Target, an MI domain-containing protein from Mesangiospermae: MNGKMAGIMFESVLSSLEDAVNDAPKAPEFLGRIFAKVVMEDMAPLRDIGRLLCEGGEEPGCLRESGLAADVLGNIFETIKLERGDTVLDEIRASSNLPLQDFRPLHPIKSKLDAFF

Starting antibody Fv, numbered sequentially along each chain: VH: QVQLVQSGAEVKKPGSSVKVSCKASGGSFIVIHSSWVRQAPGQGLEWMGWILDIEGKTNYAQKFQGRVIITADESSNTAYMELNSLKSEDTAVYYCAKLVFVKSTTSGNSFLEAPPIWGQGTMVTVSS VL: DIVLTQTPLSLPVSLGDQASISCRSSQSLLDSKGHSDLHWYLQKPGQSPKLLIYKASFRASGVPDRFSGSGSGTDFTLKISRVEAEDLGVYFCSQDKLLLKETFGAGTKLELK

Backbone model:
């Protein structure tokens, strides 16, 4: 019961992000900073957050295709870099096994993730 | 298990201010969101505003805009609600509610576990 | 702003009755995935509100299966299949959307006849 409710809320937040950006354009920055805190406090692995971003949206993959997944992930990296430095970020990225190419949208769209390729 | 404890009851004069605190404790968690809701005697719930504790971003109900200030001290897991220019109609119980992220201890649950947690309420009485 | 209208405001019942409480939103609460950002709370006398149902139809942890939520968009219903004494109190619907304002309905008092 508890795990089912928590999982639904997390997926529900991501399924609403495309709509939320219309009213709150900085939503990717806010989510990125929150997720970075979750990762830096070792409350969930970056791999799990990255998988949800890559598969998320109104339909599976919509956040990836729109570039919002890349924006959120880029904000996660930028936040970890600013707060804990490049060495910590590199360790977190290495342990995550996230293939950054899977976060590229189908068409060239500038995102916060660009700085981390 | 995470619990919220609010500061004690207060009696205030019209025109003064009140600042209510709400501290989360109990285990390992991150506070994501803190909301303030009040309930006048015999009345329903009235949302006042929220803060994203990590970000510091706030959103206030229009009725309280200009009178309410919500802040958070992330390091102490404490949120504050300050209501200024008090009137007798501000007599109410003031609740905080927090969305927290806790590390899962079950194998099938790696996502955010964040049922809303409510404080015990703080009675604020404004006597004319 | 979104307004939530609950009916009835008072619902007298006998123990064992089925109870039904309505909440209507002035605007659609539907997101693009077909979920509705509407939640139900129970407040017992002298207590803080407790979450019963989230996203219109999902039961919170520890909530008995005699509670069910239904509806989508603007019209929502909370049902109690068999009222027990512990179910008495005031039921509130609420809405929240990411980064937007929150709203509560006026409440429905479930009380013995």
């Amino acid at each position: 019961m508890n795990g089912k409710m928590a999982g639904i809320m997390f997926e529900s937040v991501l399924s609403s992000l495309e709509d939320a950006v219309n009213d709150a354009p900085k939503a990717p920055e806010f989510l990125g900073r929150i997720f970075a805190k979750v990762v830096m406090e070792d409350m969930a692995p970056l791999r799990d957050i990255g998988r949800l971003l890559c598969e998320g949206g109104e339909e599976p993959g919509c956040l990836r295709e729109s570039g919002l997944a890349a924006d959120v992930l880029g904000n996660i990296f930028e936040t970890i870099k600013l707060e804990r430095g490049d060495t910590v970020l590199d360790e977190i990225r290495a342990s995550s096994n996230l293939p950054l190419q899977d976060f590229r949208p189908l068409h060239p769209i500038k995102s916060k993730l660009d700085a981390f390729f | 298990q995470v619990q919220l404890v609010q500061s004690g009851a207060e009696v205030k004069k019209p025109g003064s201010s009140v600042k209510v605190s709400c501290k989360a404790s109990g285990g390992s968690f991150i506070v994501i969101h803190s909301s303030w809701v009040r309930q006048a005697p015999g009345q329903g719930l009235e949302w006042m505003g929220w803060i994203l504790d990590i970000e510091g971003k706030t959103n206030y109900a229009q009725k309280f805009q200009g009178r309410v200030i919500i802040t958070a001290d992330e390091s102490s897991n404490t949120a504050y609600m300050e209501l200024n220019s008090l009137k007798s109609e501000d007599t109410a119980v003031y609740y905080c509610a927090k969305l927290v992220f806790v590390k899962s201890t079950t194998s099938g649950n790696s996502f955010l576990e964040a049922p809303p947690i409510w404080g015990q309420g703080t009675m604020v009485t404004v006597s004319s | 702003d979104i307004v939530l209208t609950q009916t009835p405001l008072s619902l007298p019942v006998s123990l064992g009755d089925q109870a039904s409480i309505s909440c209507r939103s002035s605007q659609s609460l539907l997101d693009s995935k077909g979920h509705s950002d509407l939640h139900w709370y129970l407040q017992k006398p002298g207590q803080s509100p407790k979450l019963l149902i989230y996203k219109a139809s999902f039961r919170a942890s520890g909530v008995p299966d005699r509670f069910s939520g239904s509806g989508s968009g603007t019209d929502f219903t909370l049902k109690i299949s068999r009222v027990e004494a512990e179910d008495l109190g005031v039921y509130f619907c609420s809405q929240d959307k990411l980064l937007l304002k929150e709203t509560f309905g006026a409440g429905t008092k479930l009380e013995l006849k």

All structures and changes in binding described here are computed predictions, not measurements.

## Candidate 1

Light-chain Leu98, in CDR-L3, packs against target Val13. What does Leu98Phe do?

Prediction: Binding is stronger, and this becomes the parent sequence. The ring keeps Val13 and also reaches target Leu31, probably filling a hydrophobic patch more fully.

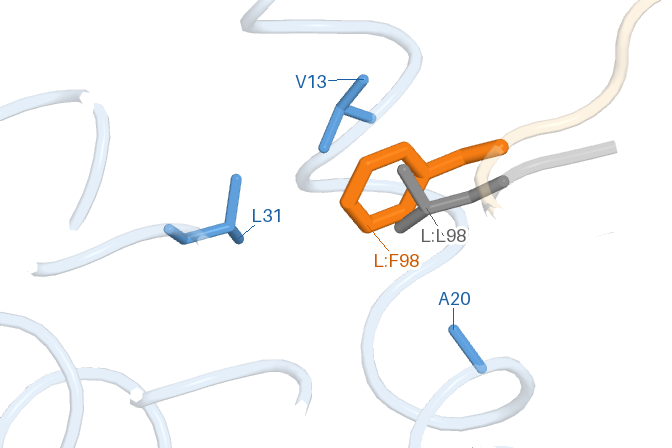
Light-chain Leu98Phe near target Val13, Ala20 and Leu31, with the old side chain gray, the new one orange and target residues blue. In every panel, a dashed line is a polar contact in that particular model; only those that persist from model to model count as bonds in the text.

## Candidate 2

Light-chain Phe58, in CDR-L2, has no steady target contact in the parent sequence. How does Phe58Ile fare?

Prediction: Binding is about the same, so Phe58 stays. Isoleucine only grazes target Met5 and Ile8, apparently too lightly to matter.

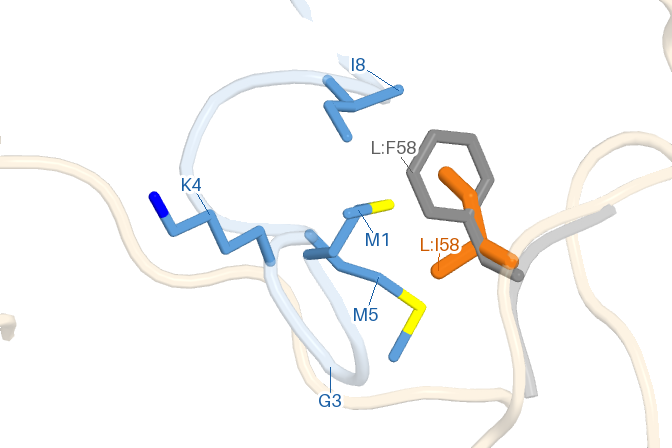
Light-chain Phe58Ile near target Met5 and Ile8.

## Candidate 3

Heavy-chain Ile32, in CDR-H1, rests on target Ile34. What follows from Ile32Gln?

Prediction: Binding is much weaker. Glutamine merely brushes target Val13, and heavy-chain Phe101 loses target Val38 and Met43. A polar amide likely suits these hydrophobic surroundings poorly.

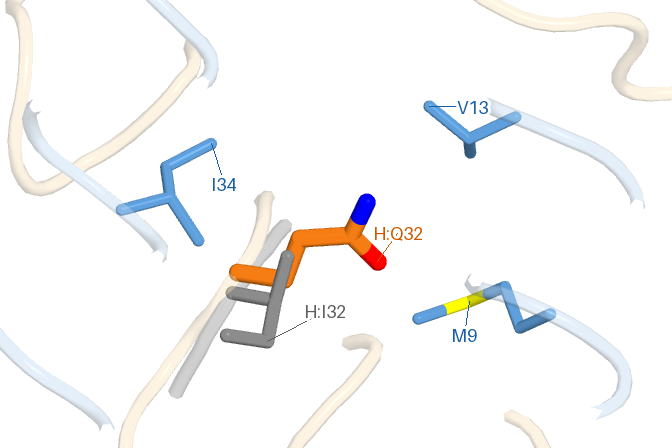
Heavy-chain Ile32Gln near target Met9, Val13 and Ile34.

## Candidate 4

Light-chain Arg59 makes no steady contact, while Phe98 packs against target Val13 and Leu31. What about Arg59Lys/Phe98Asn?

Prediction: The pair weakens binding. Lys59 just skims target Met1, and Asn98 target Ser16. Losing the ring's packing is the likelier cause, though neither replacement is tested alone.

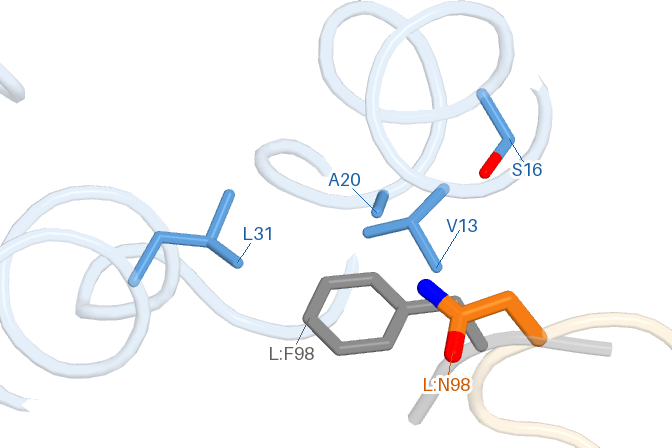
Light-chain Phe98Asn near target Val13, Ser16, Ala20 and Leu31.

## Candidate 5

Heavy-chain Lys103 touches target Met43. Light-chain Ser32 touches target Glu58 and hydrogen-bonds to the Gly57 backbone. How does Lys103Tyr/Ser32Ala compare?

Prediction: Binding is weaker. Tyrosine adds target Ala44 and Pro45, while alanine keeps Glu58 but loses the hydrogen bond. That bond, or lysine's charge near target Asp42, may outweigh the extra packing.

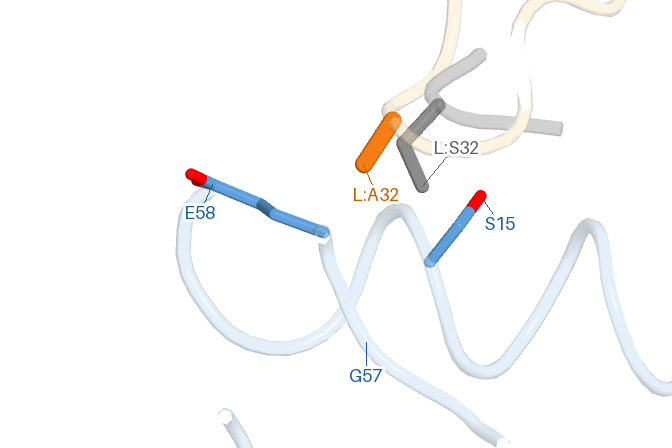
Light-chain Ser32Ala near target Ser15, Gly57 and Glu58.

## Candidate 6

Heavy-chain Ile30 contacts target Lys37, Val38, Glu41 and Met43, and heavy-chain Phe101 contacts Phe10, Val38 and Met43. Light-chain Phe58 has no steady partner. What does Ile30Val/Phe101Leu/Phe58Met do?

Prediction: Binding is much stronger, and all three enter the parent sequence. Val30 gives up Val38, Leu101 keeps only Phe10, and Met58 packs against target Ile8. The pose shifts, bringing heavy-chain Ile32 and Ala114 onto target Met9 and heavy-chain Leu112 onto Met43. Smaller side chains may let the antibody settle better, but no single replacement can be credited.

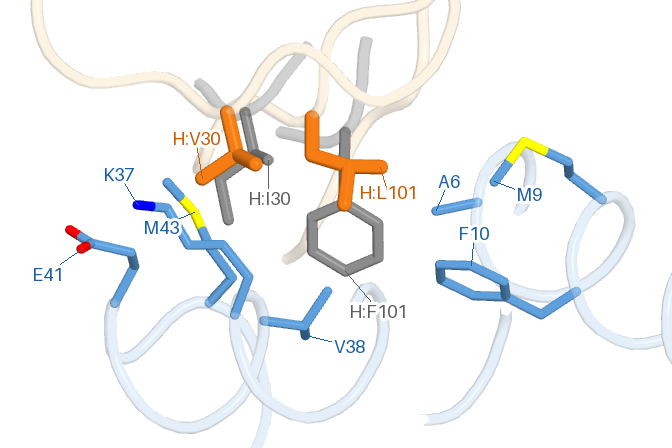
Heavy-chain Ile30Val/Phe101Leu near target Phe10, Lys37, Val38, Glu41 and Met43.

## Candidate 7

Heavy-chain Ile32 now lies against target Met9. What happens with Ile32Ala?

Prediction: Weaker binding results. Alanine touches target Ile34 instead, and light-chain Phe98 loses target Ala20. Taken with the glutamine result, this suggests the position needs both bulk and nonpolar character.

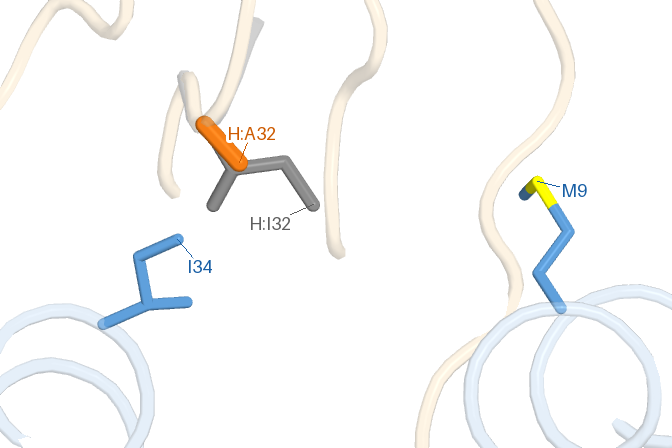
Heavy-chain Ile32Ala near target Met9 and Ile34.

## Candidate 8

Heavy-chain Leu52 and light-chain Leu99 both touch target Phe30, while light-chain Phe98 covers Val13, Ala20 and Leu31. How does Leu52Tyr/Phe98Thr/Leu99Met fare?

Prediction: Binding is far weaker, and the pose moves. Tyr52 holds on to Phe30, but neither Thr98 nor Met99 finds a steady partner. The loss of CDR-L3's hydrophobic packing plausibly accounts for much of this.

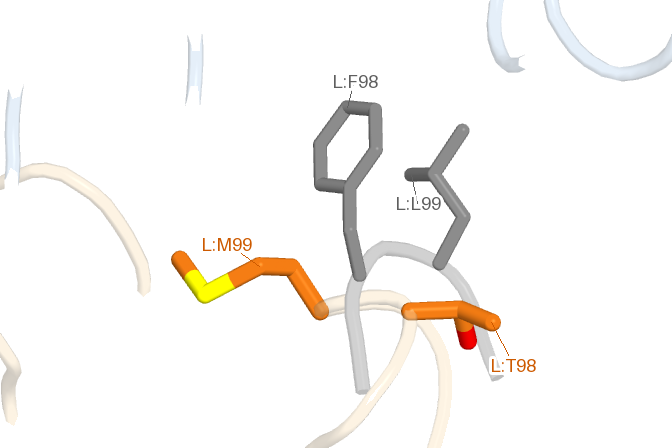
Light-chain Phe98Thr/Leu99Met, with the old binder laid onto the new pose and no target residue close enough to draw.

## Candidate 9

Light-chain Lys33, in CDR-L1, hydrogen-bonds to the backbone of target Glu55. What does Lys33His do?

Prediction: It weakens binding. Histidine packs against target Glu11 instead, and heavy-chain Ile32 loses target Met9. Lysine's reach and charge probably suit this acidic loop better.

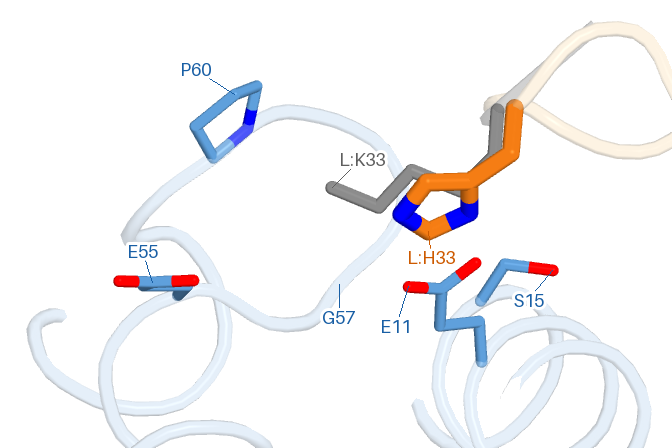
Light-chain Lys33His near target Glu11, Glu55 and Gly57.

## Candidate 10

Heavy-chain Glu113 touches target Asn2. Light-chain framework Tyr54 packs against target Met5 and hydrogen-bonds to the Met1 backbone. What follows from Glu113Ile/Tyr54Phe?

Prediction: Binding becomes much weaker. Ile113 meets target Ala6 and Met9, and Phe54 keeps Met5 without the hydrogen bond. The pose shifts, separating heavy-chain Leu112 from target Met43. The target's exposed N-terminal backbone may need polar partners.

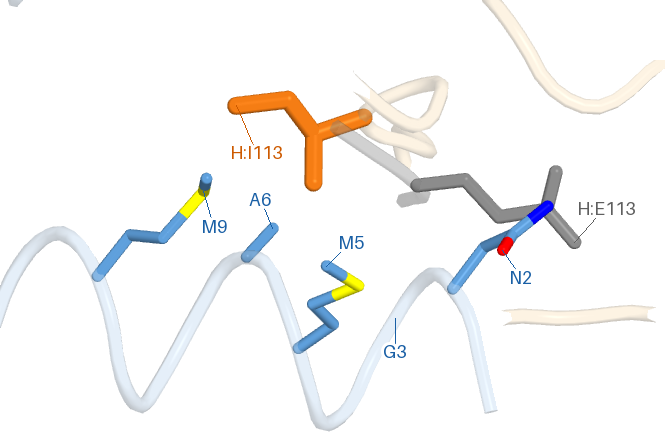
Heavy-chain Glu113Ile near target Asn2, Ala6 and Met9.

## Candidate 11

Heavy-chain Ile54 packs against target Arg33, Ile34 and Lys37, heavy-chain Leu99 against Met9, and light-chain Phe98 against Val13, Ala20 and Leu31. What about Ile54Trp/Leu99Phe/Phe98Gln?

Prediction: Binding is far weaker. The complex cannot be modelled reliably, so there are no contacts to explain why. Crowding by two larger rings and the loss of Phe98 are both possible causes.

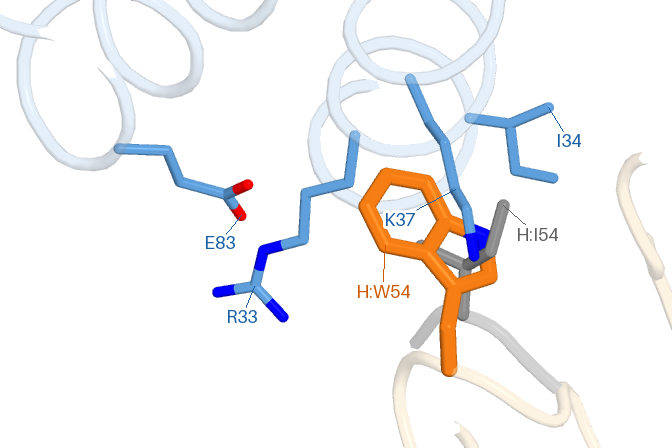
Heavy-chain Ile54Trp with target Arg33, Ile34, Lys37 and Glu83.

## Candidate 12

Heavy-chain Ser28 grazes target Met43, and heavy-chain Ile54 sits against target Arg33, Ile34 and Lys37. How does Ser28Asn/Ile54Phe compare?

Prediction: The result is much weaker binding. Asn28 only brushes Glu41 and Met43, Phe54 loses Lys37, and heavy-chain Ile32 leaves target Met9. A ring at 54 may fit this helix poorly, although neither aromatic is tested alone.

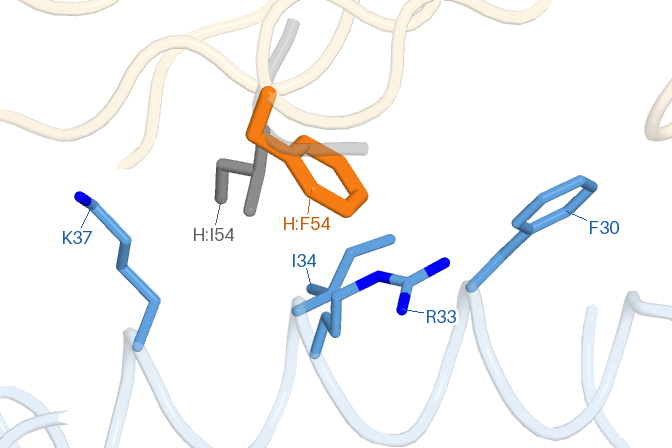
Heavy-chain Ile54Phe near target Phe30, Arg33, Ile34 and Lys37.

## Candidate 13

Heavy-chain Glu55 touches target Phe30 and Arg33 and lies close to target Glu29. Heavy-chain Pro115 skims target Met5. What does Glu55Tyr/Pro115Lys do?

Prediction: Binding is stronger, and both join the parent sequence. Tyr55 packs against target Ala24, Lys26, Ala27 and Phe30 and hydrogen-bonds to the Lys26 backbone, while Lys115 has no steady contact. Trading charge repulsion for packing probably helps, though Lys115 could act indirectly by reshaping CDR-H3.

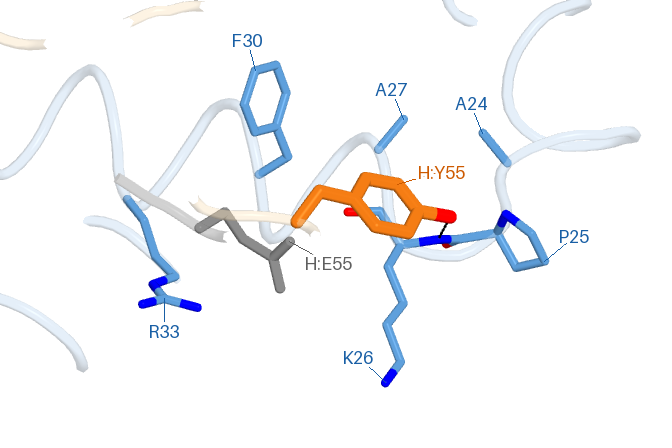
Heavy-chain Glu55Tyr near target Ala24, Lys26, Ala27, Phe30 and Arg33.

## Candidate 14

Heavy-chain Leu52 rests on target Phe30, and heavy-chain Val102 lightly touches target Met43. What happens with Leu52Ser/Val102Leu?

Prediction: Binding is much weaker. Leu102 still only grazes Met43, Ser52 has no steady contact, and heavy-chain Ile54 loses target Phe30, Arg33 and Lys37. Leu52 may help hold CDR-H2 against this helix.

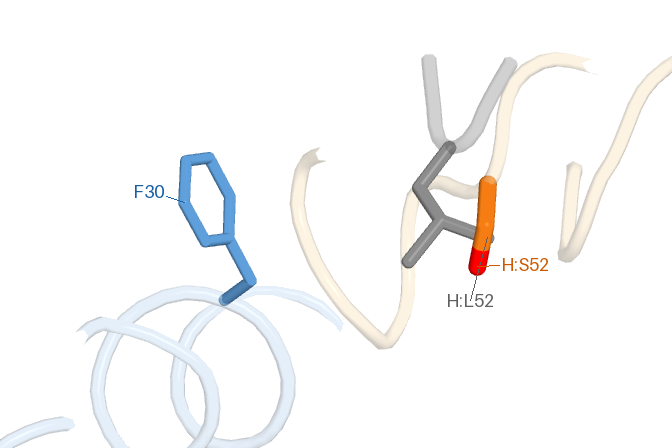
Heavy-chain Leu52Ser near target Phe30.

## What the target favors

Candidate 13 is the best design, with far stronger predicted binding than the start. It carries heavy-chain Ile30Val/Glu55Tyr/Phe101Leu/Pro115Lys and light-chain Phe58Met/Leu98Phe.

Final sequence: VH: QVQLVQSGAEVKKPGSSVKVSCKASGGSFVVIHSSWVRQAPGQGLEWMGWILDIYGKTNYAQKFQGRVIITADESSNTAYMELNSLKSEDTAVYYCAKLVLVKSTTSGNSFLEAKPIWGQGTMVTVSS VL: DIVLTQTPLSLPVSLGDQASISCRSSQSLLDSKGHSDLHWYLQKPGQSPKLLIYKASMRASGVPDRFSGSGSGTDFTLKISRVEAEDLGVYFCSQDKFLLKETFGAGTKLELK

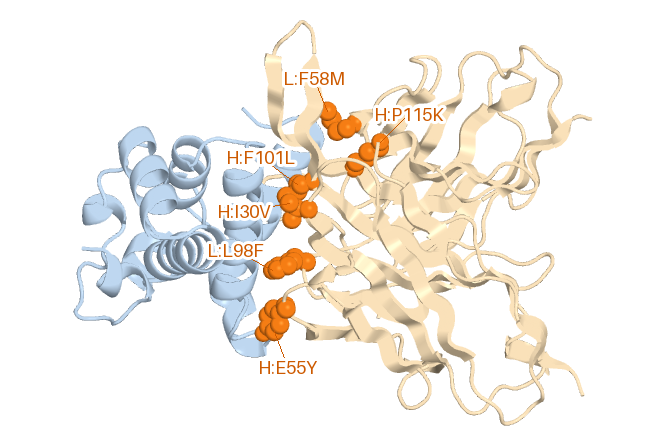
The final complex, target pale blue and binder pale orange, with side chains that differ from the start as orange spheres.

The predictions favor hydrophobic cover for the target's helices. Single replacements support an aromatic ring at light-chain 98, near target Val13, and a bulky aliphatic residue at heavy-chain 32, against Met9. Combined replacements point to heavy-chain Leu52, Ile54 and Tyr55 around target Phe30, and to the compact Val30 and Leu101 against Lys37 and Phe10 respectively.

At the edges, they favor side chains that can hydrogen-bond: light-chain Lys33 at the target's acidic loop and, less certainly, heavy-chain Lys103 by Asp42, with heavy-chain Glu113 and light-chain Tyr54 at the N-terminal backbone.

They argue against small or polar residues at heavy-chain 32 and, more tentatively, at heavy-chain 52 and light-chain 98. Rings at heavy-chain 54 and a negative charge beside target Glu29 also look best avoided.